# Nanobody variants against a Streptomyces acyl carrier protein

Target, acyl carrier protein from Streptomyces: MTHRTWHGRHLVLTALDGTEYELHAWLGERLQAGAPPGIRGDDAGRPLLDFGMDSVRLLGLIGTLDEVFGLELEPDEIYASETVGGLAAHLADRATAAGRGGRATS

Starting nanobody (VHH): QLQLVESGGGLVQPGGSLRLSCEASGFTFRGSLTYWYRQAPGKQRELVAFIYTSGSTNYADSVKGRFTISRDNAKNTVYLQMNSLRPEDTAIYYCAKDEEDGGRITPYWGKGTPVTVSS

The two are predicted to dock like this:
């Protein structure tokens, strides 16, 4: 059961090492790395497919989420999110289900 | 330097079994995600299985119920037990691991181990 859907909020998630990240910035940076020229990660409405998400890049993202946040996403969860903002909201929901809670900040 | 070496491939009849091994050398696995993929000539790479840091596993639908991934951290080795093999499982099998550093993801993989399933 999802806790909430992100719309116009800054979502903060605490990593396993205690570092706090703003999820849109964190995701955008990872997605932009290796993306085609001119594809920016700072647009929450940008489709994930624009970043050239082949299976290797997808597994890289899954592995990073596992290592940094302890979140065990499956490939279909990422595909179903469609956009950068959709994925950020989904991660916040997954973190809430895992008992670590994401929070919105202004 | 990190190296991944796959082994255990070979020729096997349909319905048979093989156990693949992926041994890391130079560095220990950091407990990040490790995965097997395969590629047959002229085909796209296909994810087969992966294992999360926790030990939880995930499988491609095409191998669920037939393949089992496992890990022995003391030996720096990840295994793929392949049962009920079919001709369509014929491919070169690769073990891979991604390393994250400063927002960059660098994949590492071995030379692969060939598996042929045929009469």
């Amino acid at each position: 059961m999802t806790h909430r859907t992100w719309h116009g909020r800054h979502l903060v998630l605490t990593a396993l090492d205690g570092t706090e990240y703003e999820l849109h910035a964190w995701l955008g940076e990872r997605l932009q790395a290796g993306a085609p020229p001119g594809i920016r990660g700072d647009d929450a409405g940008r489709p994930l497919l624009d970043f050239g998400m082949d299976s290797v890049r997808l597994l890289g993202l899954i592995g990073t989420l596992d290592e940094v946040f302890g979140l065990e996403l499956e490939p279909d969860e990422i595909y179903a999110s469609e956009t950068v903002g959709g994925l950020a909201a989904h991660l916040a929901d997954r973190a809430t289900a895992a008992g670590r809670g994401g929070r919105a900040t202004s | 330097q990190l190296q991944l070496v796959e082994s255990g491939g070979g020729l096997v009849q349909p319905g048979g079994s093989l156990r693949l091994s992926c041994e890391a050398s130079g560095f220990t696995f950091r407990g990040s995600l490790t995965y097997w993929y395969r590629q047959a000539p002229g085909k796209q790479r296909e994810l087969v299985a992966f294992i999360y840091t926790s030990g939880s596993t995930n499988y491609a639908d095409s191998v669920k119920g037939r393949f089992t991934i496992s890990r022995d951290n003391a030996k720096n080795t990840v295994y793929l037990q392949m049962n009920s093999l079919r001709p369509e499982d014929t491919a070169i099998y690769y073990c891979a691991k991604d390393e994250e550093d400063g927002g960059r993801i660098t994949p590492y993989w071995g030379k692969g181990t060939p598996v042929t399933v045929s009469s």

The site centred on a helical stretch of the target from Val56 to Glu67, where aliphatic side chains surround Gly60 and Gly63. The binder's Leu33, Tyr35, Leu47 and Phe50 covered much of this nonpolar surface. Its CDR2 loop met an acidic edge formed by target Asp66 and Glu72, while CDR3 reached target Gly60 and Arg30.

All structures and outcomes described here were computed, not measured. Residues are numbered sequentially along each chain, not by an antibody scheme.

## 1. Y35L

With Y35L in CDR1, the nanobody was predicted to bind far worse than the starting design. Binder Tyr35 had rested against target Leu59, and the leucine variant could not be placed reliably on the target. Leucine is hydrophobic too, so the position probably needed the reach or flat face of the ring.

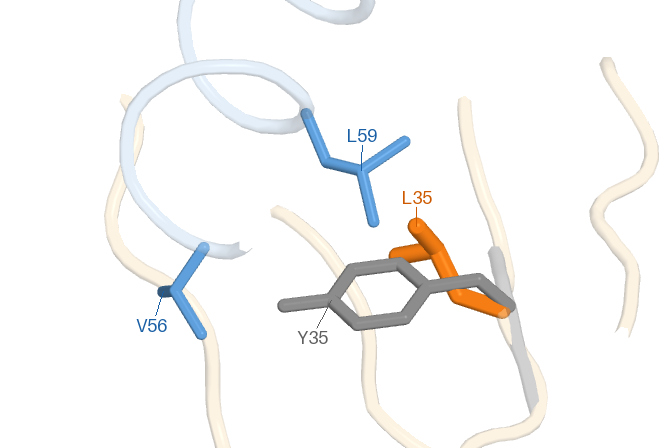
Y35L laid onto the earlier design's pose, with the old side chain in gray, the new one in orange and target Val56 and Leu59 in blue. These views use one predicted model apiece and draw its polar contacts as dashes; the text counts only contacts that most of the models share.

## 2. I105F

The CDR3 change I105F strengthened predicted binding and gave a new running best. Binder Ile105 had only grazed target Thr64, whereas Phe105 lay against Gly60, Leu61 and Thr64. Binder Pro107 also gained contact with target Val56. A glycine leaves a shallow hollow on a helix, which the broad ring plausibly covered better than isoleucine could.

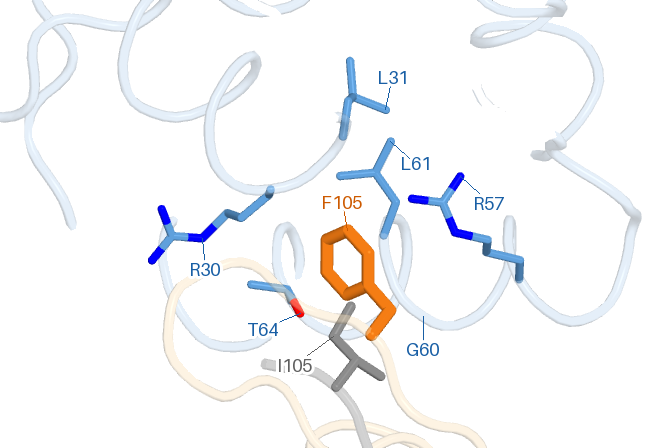
I105F among target Arg30, Leu31, Arg57, Gly60, Leu61 and Thr64.

## 3. E100I

E100I, also in CDR3, was predicted to destabilize the complex and was not kept. Binder Glu100 had formed a salt bridge with target Arg30, while isoleucine leaned on target Thr64 and Glu67 instead. The new packing apparently did not make up for the lost charge pair.

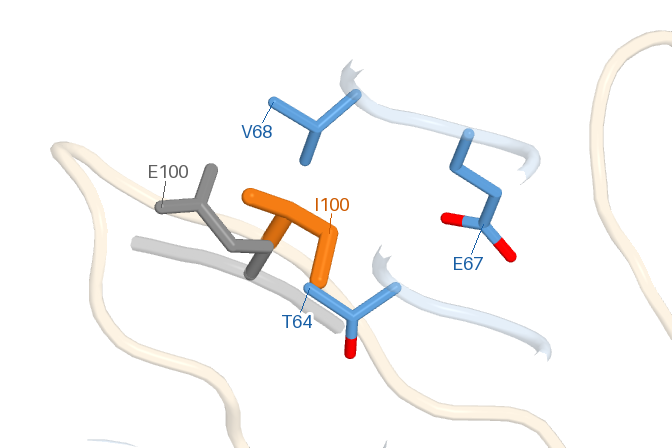
E100I with the old binder laid onto the new pose, beside target Thr64, Glu67 and Val68.

## 4. E99T

Predicted binding was essentially unchanged by E99T, and the running best stayed as it was. Neither side chain at this CDR3 position held a steady contact with the target. Nearby, binder Arg104 gained a hydrogen bond to the backbone of target Ala33, and binder Phe105 met target Arg57, but binder Asp98 lost its bond to the backbone of target Gly60. These shifts may have offset one another.

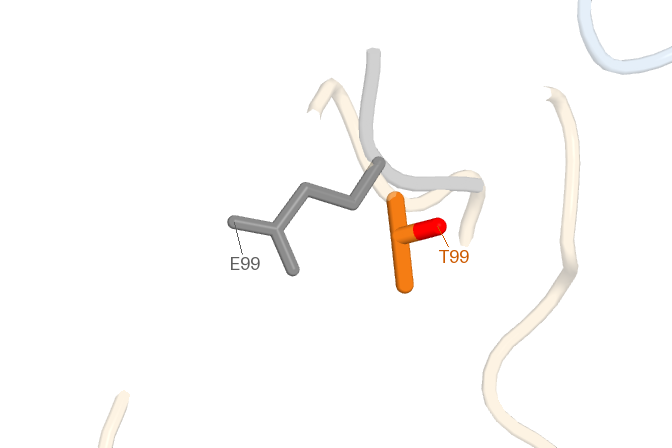
E99T, with no target residue close enough to be drawn.

## 5. L33I

L33I in CDR1 made predicted binding much weaker. Binder Leu33 had sat over target Gly63, and with isoleucine no dependable binding arrangement emerged. The two side chains are the same size, but isoleucine branches next to the backbone, which suggests that the close fit against this helix depended on shape.

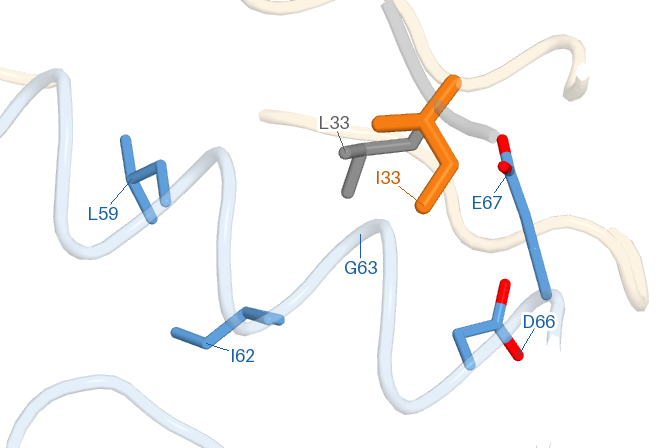
L33I facing target Leu59, Ile62, Gly63, Asp66 and Glu67.

## 6. F50R

The CDR2 variant F50R was predicted to bind far worse than the running best. Binder Phe50 had been in contact with target Leu59, and arginine left the nanobody's placement uncertain. A flexible, charged side chain was probably a poor replacement for a ring in this hydrophobic patch, where its charge would be hard to solvate.

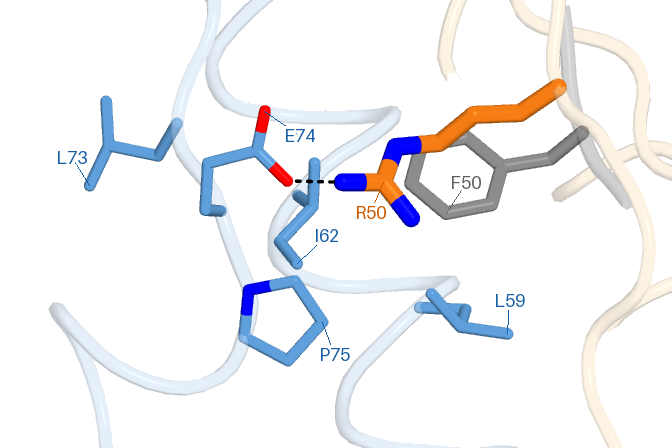
F50R near target Leu59, Ile62, Leu73, Glu74 and Pro75.

## 7. Y52N

Y52N in CDR2 was predicted to destabilize the complex severely. Binder Tyr52 had packed against target Asp66 and Glu72 and hydrogen-bonded to the backbone of Leu73. The variant had no well-defined position on the target. Asparagine can also form hydrogen bonds, but it was likely too short to reach that backbone or to replace the ring's packing.

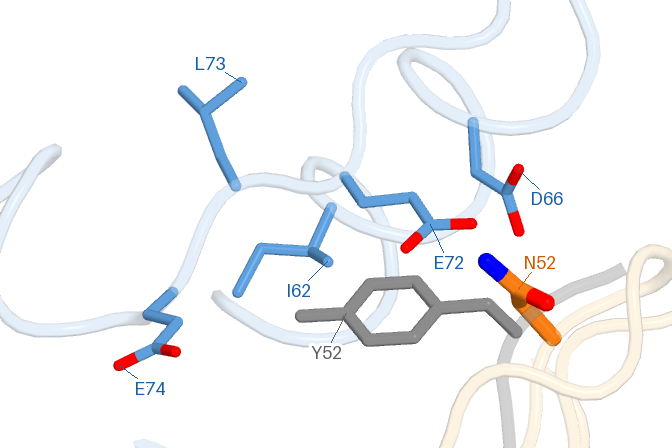
Y52N laid onto the earlier design's pose, with target Ile62, Asp66, Glu72, Leu73 and Glu74.

## 8. S54H

Predicted binding was far weaker with S54H. Binder Ser54, in CDR2, had made a hydrogen bond to target Glu72, and the histidine variant yielded no trustworthy complex. The larger ring may have been unable to keep that bond without displacing the loop from the acidic edge.

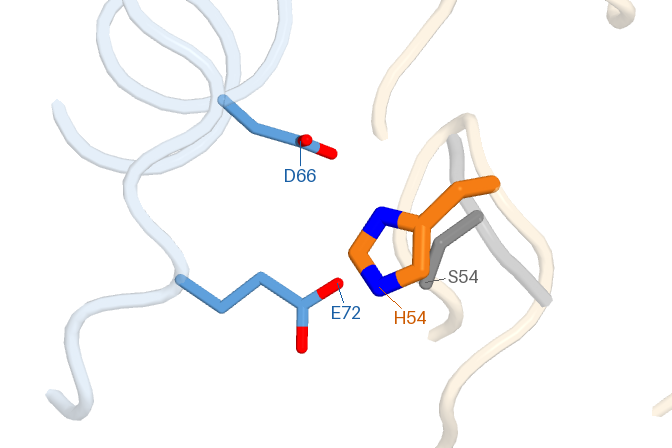
S54H laid onto the earlier design's pose, next to target Asp66 and Glu72.

## 9. S32H

The CDR1 variant S32H was predicted to bind about as well as the running best and was not carried forward. Binder Ser32 had only brushed target Glu67, whereas histidine formed a hydrogen bond with it. An added bond can bring little benefit when both partners must give up bonds to water, as may have happened here.

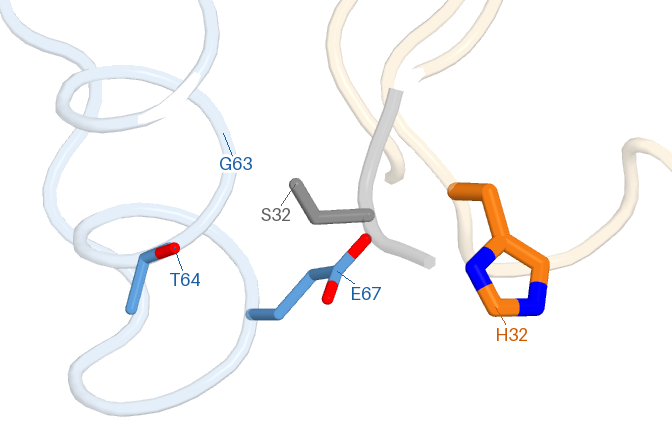
S32H beside target Gly63, Thr64 and Glu67.

## 10. Y52W

Y52W greatly weakened predicted binding. Where binder Tyr52 had engaged target Asp66, Glu72 and the Leu73 backbone, tryptophan gave no reliable arrangement. It is aromatic, but bulkier and without the hydroxyl. Together with Y52N, this suggested that the position needed tyrosine's particular combination of length, ring size and polar tip.

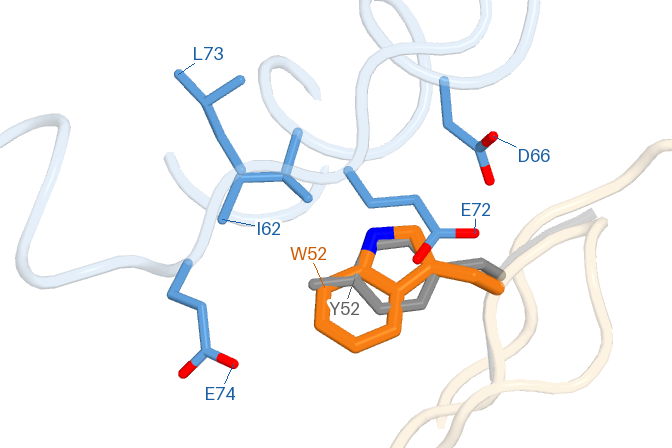
Y52W among target Ile62, Asp66, Glu72, Leu73 and Glu74.

## 11. D98M

D98M in CDR3 was predicted to stabilize the complex, and it joined I105F in the running best. Binder Asp98 had touched target Gly60 and hydrogen-bonded to its backbone. Methionine gave up that bond but lay against both Gly60 and Val56, and binder Lys97 gained a salt bridge with target Glu67. A flexible hydrophobic side chain probably suited this nonpolar surface better than a carboxylate, though the new charge pair may also have helped.

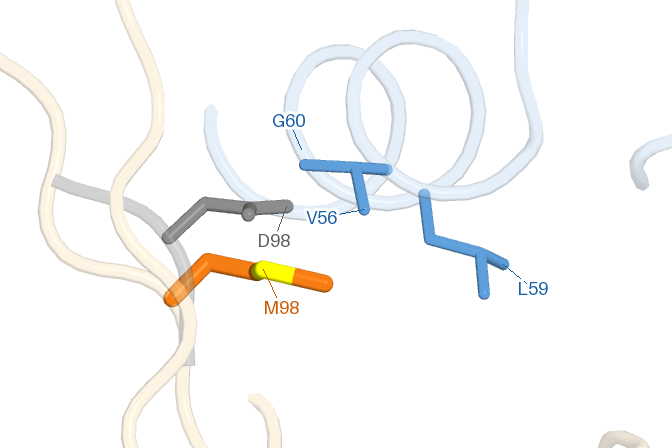
D98M facing target Val56, Leu59 and Gly60.

## 12. N58V

With N58V in CDR2, the nanobody was predicted to bind worse, and the change was dropped. Binder Asn58 had made only glancing contact with target Glu74 and Pro75, while valine pressed against Glu74. The closer contact may have been unfavorable because it set a nonpolar group beside a charged one.

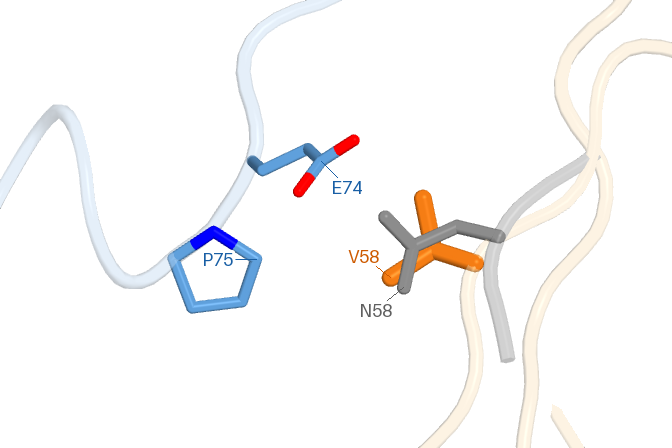
N58V beside target Glu74 and Pro75.

## 13. E99T

Applied to the running best that now included Met98, E99T again made no appreciable difference to predicted binding and was not kept. Neither glutamate nor threonine engaged the target consistently. The same outcome in two backgrounds suggested that this side chain contributed little to the interface.

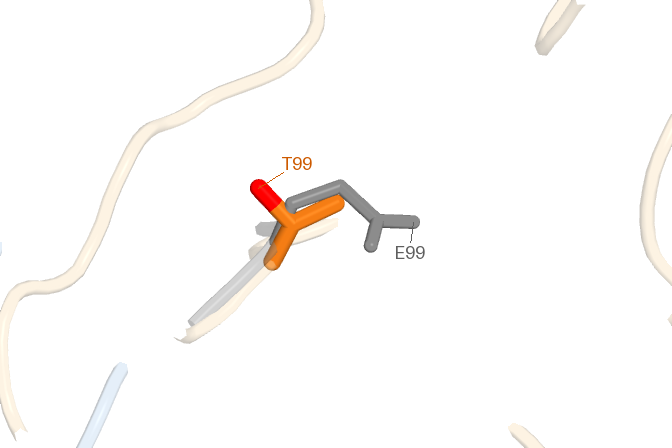
E99T, with no target residue near enough to appear.

## 14. R30S

Predicted binding was stronger with R30S in the binder's CDR1, and this variant became the running best. Neither the arginine nor the serine had a lasting contact with the target, although binder Glu100 gained a hydrogen bond to target Thr64. The effect may have been indirect, since contacts at the changed position did not explain it.

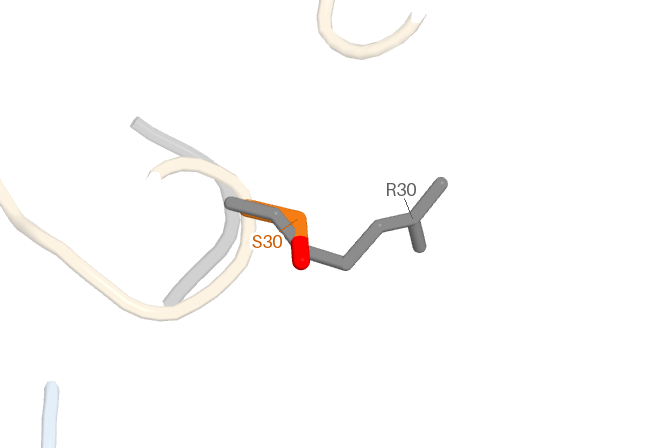
R30S in the binder, with no target residue close enough to be drawn.

## 15. Y35D

Y35D was predicted to destabilize the complex greatly. In the running best, binder Tyr35 both packed against target Leu59 and hydrogen-bonded to its backbone. With aspartate, the nanobody could not be positioned with any certainty. Charge beside Leu59 was probably unfavorable, but leucine had also fared badly here, pointing to loss of the tyrosine as the shared cause.

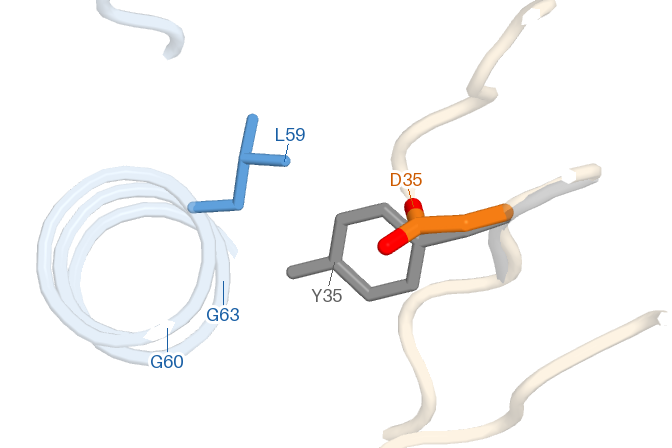
Y35D laid onto the earlier design's pose, with target Leu59, Gly60 and Gly63.

## 16. P107F

The CDR3 variant P107F was predicted to bind far worse and was not kept. Binder Pro107 had touched target Val56, and phenylalanine extended that contact to Leu59 and Gly60. Binder Phe105 also regained contact with target Thr64. However, binder Met98 lost its contact with target Val56, and binder Glu100 lost its bond to target Thr64. The ring may have crowded its neighbours, or the loop may have needed proline's rigidity.

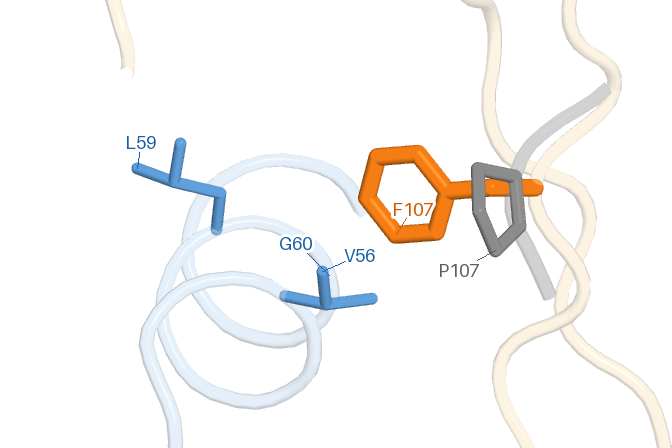
P107F facing target Val56, Leu59 and Gly60.

## The best design and what the target favors

The best design overall carried R30S/D98M/I105F and was predicted to bind far better than the starting nanobody.

Its sequence: QLQLVESGGGLVQPGGSLRLSCEASGFTFSGSLTYWYRQAPGKQRELVAFIYTSGSTNYADSVKGRFTISRDNAKNTVYLQMNSLRPEDTAIYYCAKMEEDGGRFTPYWGKGTPVTVSS

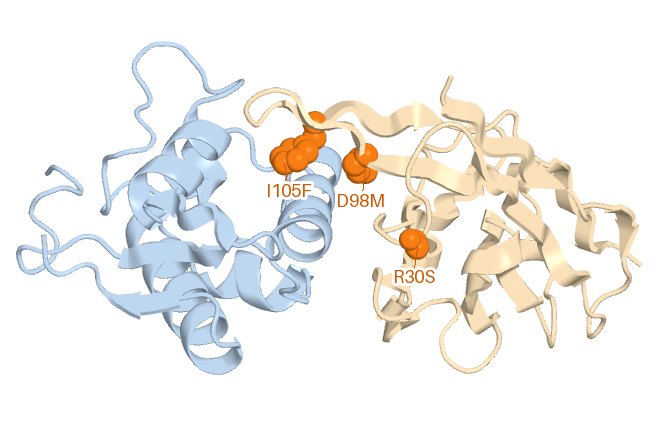
The whole final complex, with the target in pale blue, the binder in pale orange and the side chains that differ from the start as orange spheres.

The predictions favored close hydrophobic cover of the target helix from Val56 to Gly63. On the binder, this meant leucine at 33, aromatic rings at 35, 50 and 105, methionine at 98 and proline at 107, with Leu47 also resting on target Leu59.

Around that core, the predictions favored well-placed polar groups. Binder Tyr52 bonded to the backbone of target Leu73, binder Thr53 to target Asp66, and binder Ser54 and Ser56 to target Glu72. Binder Glu100 paired with target Arg30. Away from direct contact, serine was preferred to arginine at binder position 30.

The changes to avoid were those that replaced binder Tyr35 or Tyr52, altered the branching at 33, put charge at 50, added bulk at 54 or 107, or made 58 or 100 nonpolar. Extra contacts alone did not ensure stronger predicted binding, particularly when existing ones were lost in exchange.